A minibinder for the N-acetyltransferase YjcF

The starting design is a helical minibinder of 64 residues that lays its second helix, and the loop leading into it, against the N-acetyltransferase YjcF.

Starting binder: QRNERFLKEIDEFVEIMKKYIEKNSKFVGAYYKFLFKVEDEGSNIEAQERLKEKAKELLEKMKQ

Target: MQSKLITELTDLETTFHIRKEVFVKEQGVPLEDEFDTYDQIGEACKHILVYYNELPVGTGRIRFVDGMGKLERICILKDYRKYGLGKVIIQKLEEIARNKEANKVKLHGQTQAEGFYEKLGYQTSSDVFMEDGIPHILMTKVLS

The binder's Val28, Tyr32 and Phe36 gather around target Phe16. Its Ser25 and Gly29 hydrogen-bond to the backbone of a target loop, while its Lys33 lies against target Leu31, Glu32 and Phe35. Salt bridges join binder Lys37 to target Glu32, and binder Glu39 and Asp40 to target Lys20.

However believable, all structures and binding effects here are computed, not measured. Below, residues belong to the binder unless marked as the target's, and each variant is built from the best design so far, the incumbent.

Problem 1. What does p.Lys26Tyr + p.Val28Ala do to the starting design?

Solution. The pair is predicted to improve binding, and both swaps are carried forward. In the loop, Lys26 only grazes target Gln40, whereas Tyr26 rests on target Thr37. The smaller Ala28 keeps target Phe16 but leaves target Leu9, which Ile21 now meets. Lys37 loses its packing against target Glu32, though their salt bridge survives. A shorter side chain may let the binder settle differently, but neither swap is tested alone.

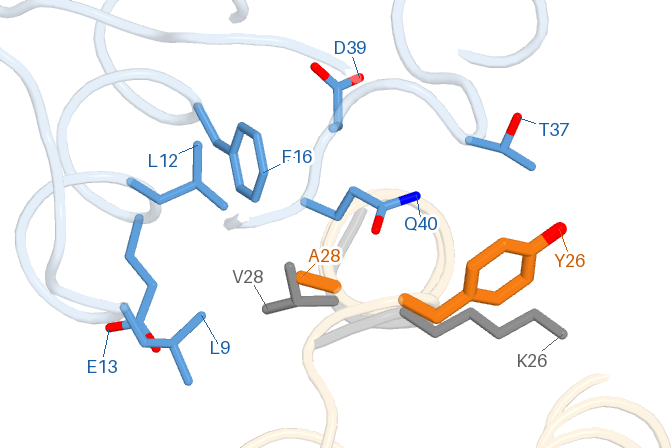
The swaps p.Lys26Tyr + p.Val28Ala near target Leu9, Phe16 and Thr37, with old side chains gray, new ones orange and target residues blue. Throughout, dashed lines are the polar contacts of just the one model drawn; the text counts only contacts that most of the models share.

Problem 2. How does p.Tyr26Gln + p.Phe36Leu + p.Lys37Arg fare?

Solution. It is predicted to impair binding severely. Phe36, on the second helix, nestles among target Phe16, His17, Lys20, Leu31 and Phe35; leucine reaches only Lys20 and Leu31 of that group. Gln26 gives up target Thr37, and Tyr32 loses target Glu13, while Arg37 preserves the salt bridge. The missing aromatic ring at 36 is a likely cause.

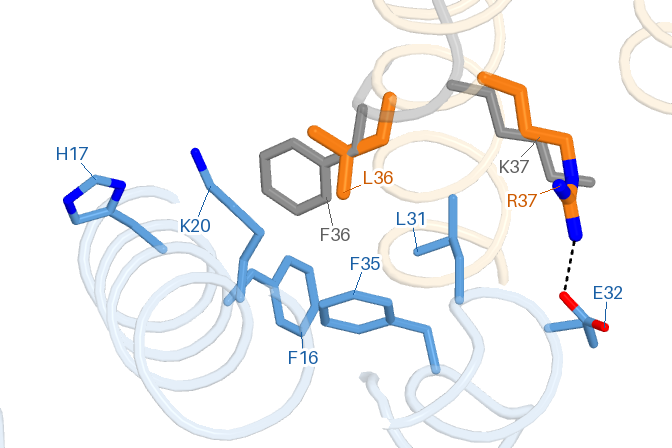
The swaps p.Phe36Leu + p.Lys37Arg beside target Phe16, Leu31 and Glu32.

Problem 3. What follows from p.Phe36Gln + p.Lys37Leu?

Solution. Predicted binding is greatly impaired. Gln36 hydrogen-bonds to target Lys20 but abandons the rings of target Phe16, His17 and Phe35. Leu37 still touches target Leu31 but has no charge to pair with target Glu32. The new polar contact apparently cannot repay these losses.

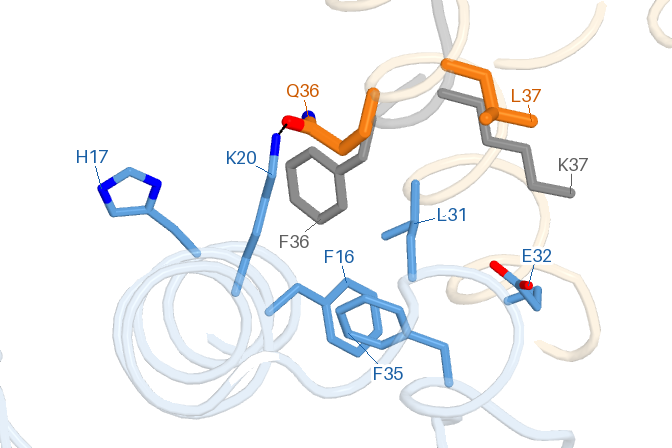
The swaps p.Phe36Gln + p.Lys37Leu with target Lys20, Leu31 and Glu32.

Problem 4. How does p.Phe36Ile + p.Asp40His compare with the incumbent?

Solution. This variant is predicted to impair binding. Like leucine, Ile36 retains only target Lys20 and Leu31, suggesting that hydrophobicity alone does not satisfy this site. A turn along the helix, His40 drops the salt bridge to target Lys20 and finds no lasting partner.

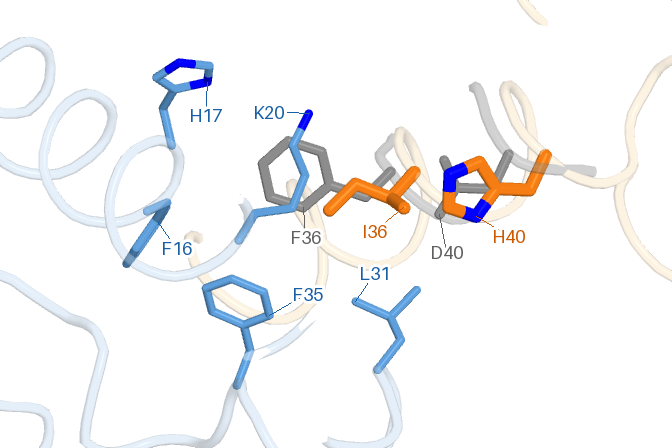
The swaps p.Phe36Ile + p.Asp40His near target Phe16, Lys20 and Leu31.

Problem 5. And p.Tyr26Phe + p.Phe36Ile?

Solution. A large impairment of binding is predicted. Phe26 rests on target Thr37 as tyrosine does, so suspicion falls on Ile36, which again misses the target's aromatic residues. The contacts do not explain why this variant suffers more than the previous one.

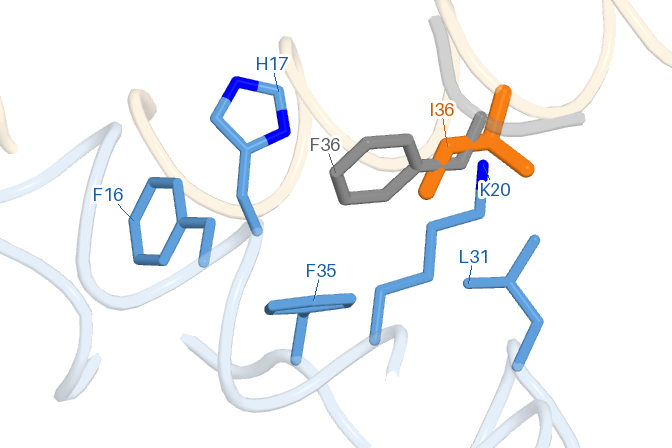
The swap p.Phe36Ile among target Phe16, His17 and Phe35.

Problem 6. What is the effect of p.Ser25Pro + p.Ala28Val + p.Lys37Gln?

Solution. Together they are predicted to impair binding. Proline has no hydrogen-bond donor, and the bond from position 25 to the backbone of target Ile41 disappears. Val28 regains target Leu9 as Ile21 loses it, reversing the earlier exchange. Gln37 replaces the salt bridge to target Glu32 with a hydrogen bond. Any of these could contribute.

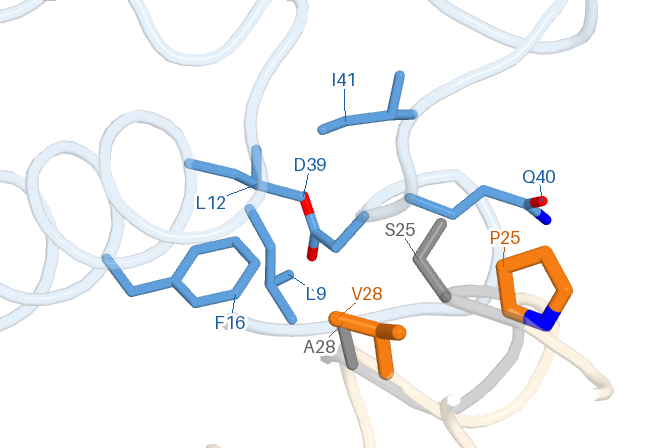
The swaps p.Ser25Pro + p.Ala28Val beside target Leu9, Phe16 and Ile41.

Problem 7. Where does p.Gly29Trp + p.Lys33Val + p.Phe36Leu lead?

Solution. Binding is predicted to be heavily impaired. Trp29 spreads across target Phe16, Phe35, Asp36, Thr37 and Asp39, but glycine's backbone hydrogen bond to target Asp39 is gone. Val33 loses lysine's hydrogen bond and salt bridge to target Glu32, and Leu36 again sheds the aromatic contacts. Added bulk seems a poor substitute for these specific interactions.

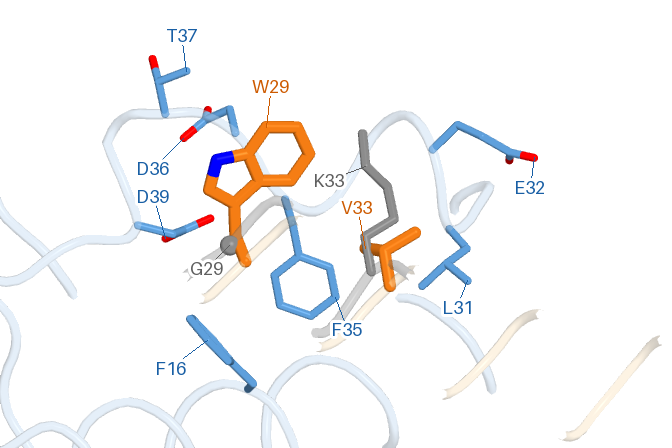
The swaps p.Gly29Trp + p.Lys33Val with target Glu32, Phe35 and Asp39.

Problem 8. What happens with p.Ser25Asp + p.Phe36Trp?

Solution. The pair is predicted to impair binding sharply. The variant cannot be placed reliably on the target, so its contacts are unknown. Tryptophan may be too large for the space Phe36 fills, and aspartate cannot donate a hydrogen bond to target Ile41 as serine's hydroxyl can.

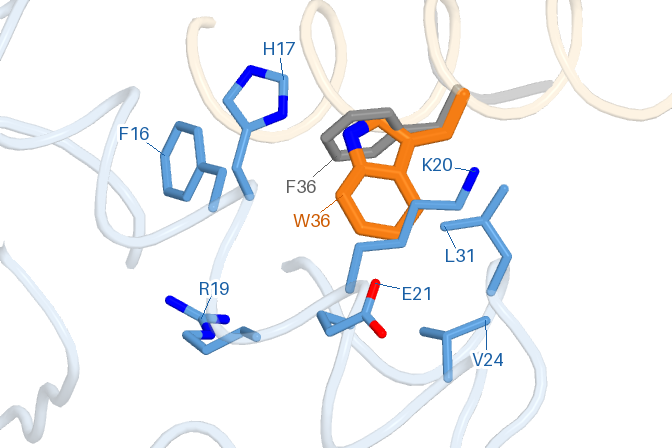
The swap p.Phe36Trp, overlaid on the incumbent's pose, near target Phe16, Lys20 and Leu31.

Problem 9. How does p.Gly29His + p.Tyr32Asn + p.Glu39Asp perform?

Solution. Modelled binding is greatly impaired, and no dependable arrangement emerges. In the incumbent, Gly29 approaches the target backbone, Tyr32 lies on target Phe16 and hydrogen-bonds to target Glu13, and Glu39 pairs with target Lys20. Crowding the first site while shortening the other side chains could disturb them all.

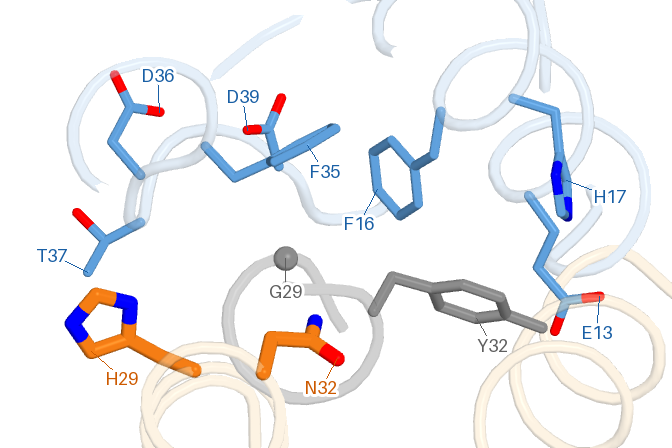
The swaps p.Gly29His + p.Tyr32Asn, overlaid on the incumbent's pose, near target Glu13, Phe16 and Asp39.

Problem 10. What comes of p.Lys33Pro + p.Phe36Tyr?

Solution. These swaps are predicted to impair binding severely. Pro33 loses all contact with target Glu32 and probably strains its helix. Tyr36 adds only a hydroxyl, yet no longer touches target Phe16. The salt bridge from Glu39 to target Lys20 also goes.

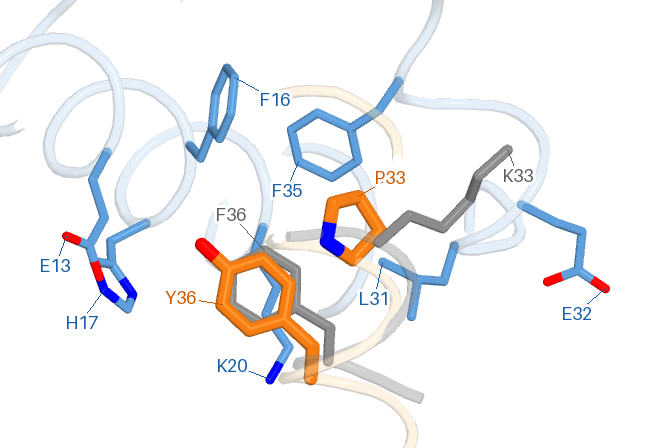
The swaps p.Lys33Pro + p.Phe36Tyr beside target Phe16, Glu32 and Phe35.

Problem 11. What about p.Ser25Asn + p.Ala28Tyr + p.Lys33Tyr?

Solution. The prediction is a major impairment of binding, with no trustworthy placement to inspect. Tyrosine may overfill the space Ala28 occupies against target Phe16, and at 33 it removes the charge that pairs with target Glu32. Asn25 may also upset the bond to target Ile41.

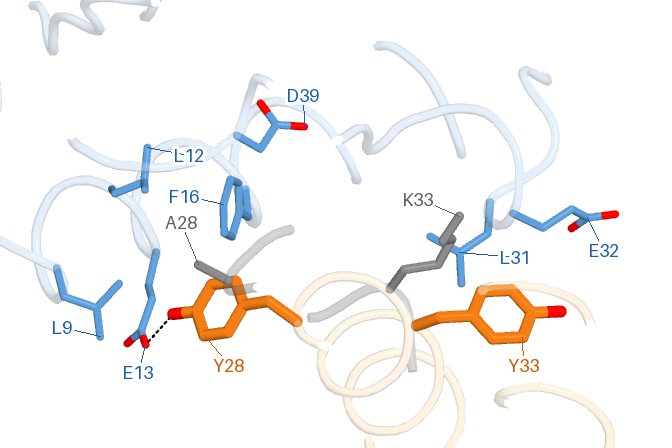
The swaps p.Ala28Tyr + p.Lys33Tyr with target Leu9, Phe16 and Glu32.

Problem 12. How does p.Tyr26Asn + p.Phe36Tyr + p.Asp40Tyr turn out?

Solution. It is predicted to impair binding greatly. Asn26 touches target Gln40 instead of Thr37, and Tyr36 misses target Phe16 and His17. Tyr40 leans on target Lys20, Val24 and Leu31 but sacrifices the salt bridge. Both variants with Tyr36 lose target Phe16, hinting that the hydroxyl displaces the ring.

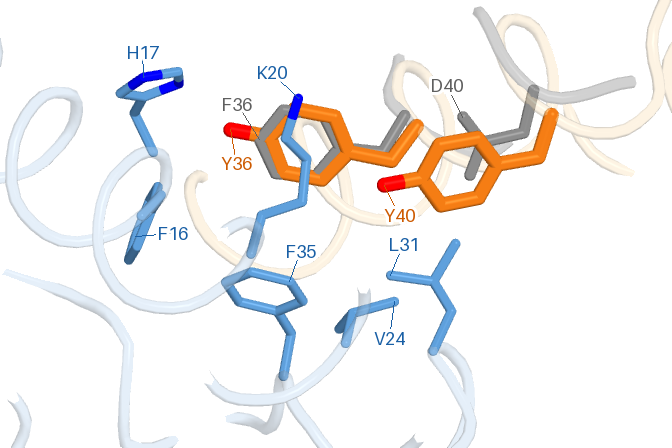
The swaps p.Phe36Tyr + p.Asp40Tyr near target Phe16, Lys20 and Val24.

Problem 13. What does p.Ser25Tyr + p.Tyr26His do?

Solution. Computed binding is strongly impaired. Tyr25 lies against target Leu9 and Ile41 but lacks serine's bond to the latter's backbone. His26 trades target Thr37 for a hydrogen bond to target Gln40. As with proline at 25, the lost backbone bond is a plausible cost.

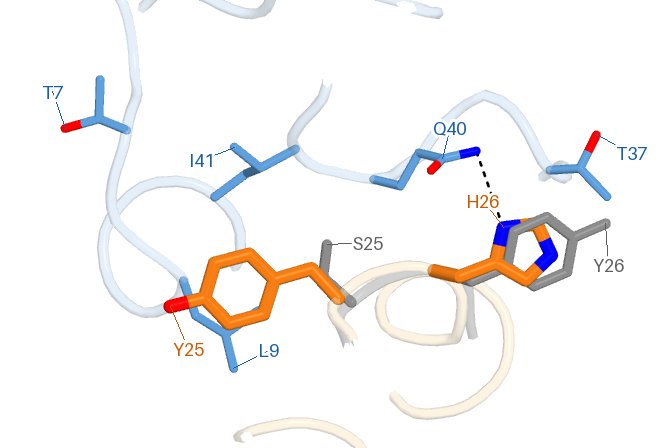
The swaps p.Ser25Tyr + p.Tyr26His beside target Leu9, Gln40 and Ile41.

Problem 14. How does p.Arg5Glu + p.Tyr26Lys + p.Glu53Lys compare?

Solution. Predicted binding is essentially unchanged, and the incumbent stays. Positions 5 and 53, on the first and third helices, make no lasting target contact before or after. Lys26 leaves target Thr37 and merely brushes target Gln40. Tyr26 therefore looks dispensable, which points indirectly to Ala28 as the source of the first gain.

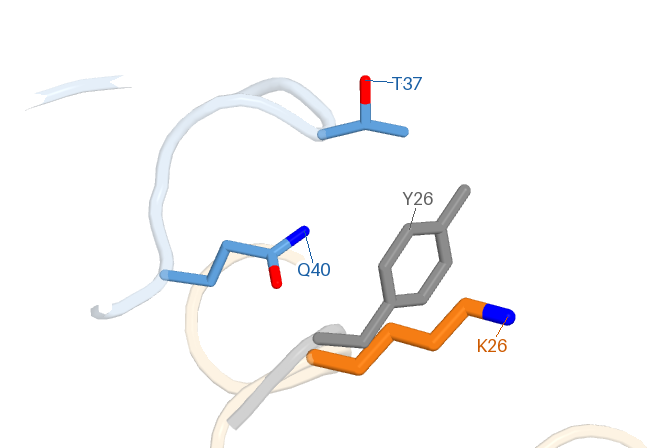
The swap p.Tyr26Lys with target Thr37 and Gln40.

Problem 15. What results from p.Lys18Tyr + p.Ser25Thr + p.Tyr26Lys?

Solution. The combination is predicted to improve binding and becomes the incumbent. On the first helix, Lys18 has no stable partner, but Tyr18 packs against target Leu9 and Glu13 and hydrogen-bonds to the latter. Thr25 keeps a hydroxyl and the bond to target Ile41 while also reaching target Leu9. Tyr32 gains target His17, and Lys26 again only skims target Gln40. Fuller coverage around target Leu9 probably helps, though the shares of Tyr18 and Thr25 cannot be separated.

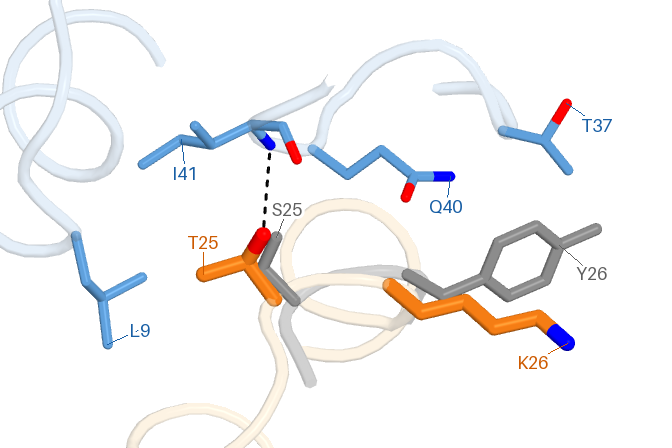
The swaps p.Ser25Thr + p.Tyr26Lys near target Leu9, Gln40 and Ile41.

Problem 16. How does p.Ile21Phe + p.Gly29Leu fare?

Solution. The pair is predicted to impair binding severely, leaving the binder's position uncertain. Phenylalanine may crowd target Leu9 where Ile21 fits, and leucine may block the close approach of Gly29 to target Asp39. Every replacement of Gly29 fares badly, although always alongside other swaps.

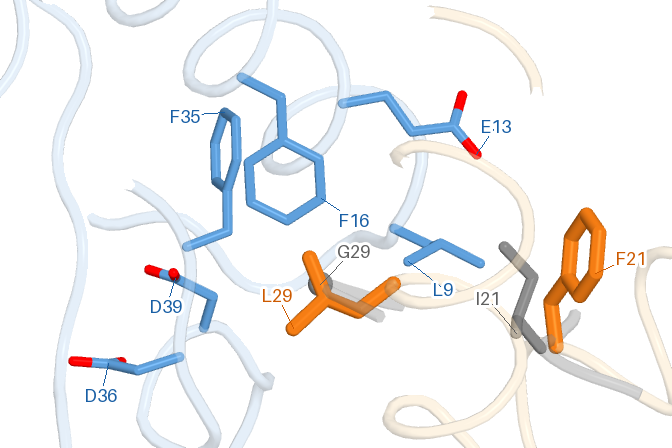
The swaps p.Ile21Phe + p.Gly29Leu beside target Leu9, Phe16 and Asp39.

The best design overall is the variant of Problem 15. With lysine restored at 26, it differs from the start by p.Lys18Tyr + p.Ser25Thr + p.Val28Ala.

Final binder: QRNERFLKEIDEFVEIMYKYIEKNTKFAGAYYKFLFKVEDEGSNIEAQERLKEKAKELLEKMKQ

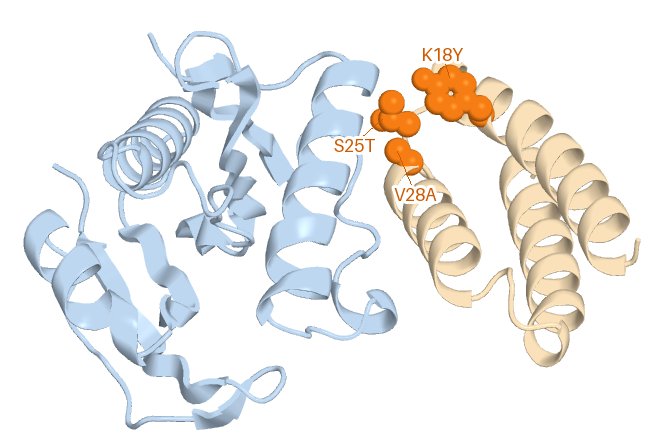
The final complex, with the target pale blue, the binder pale orange and side chains that differ from the start as orange spheres.

Because the swaps always come in groups, preferences at single positions are inferences. The predictions most consistently favor phenylalanine at 36, seated among target Phe16, His17, Lys20, Leu31 and Phe35; variants with aliphatic, polar or larger aromatic residues there all lose ground. Along the same helix they favor a small Ala28, Gly29 against the backbone of target Asp39, and Tyr32 across target Glu13 and Phe16. They also favor complementary charges, with Lys33 and Lys37 near target Glu32 and Asp40 facing target Lys20.

Around target Leu9, the preferred set is Tyr18, Ile21 and a small hydroxyl-bearing residue at 25 that bonds to the backbone of target Ile41. Position 26 appears more forgiving, accepting lysine or tyrosine. The predictions argue against bulk at 25, 28 or 29, proline at 25 or 33, and giving up backbone hydrogen bonds or salt bridges merely to cover more surface.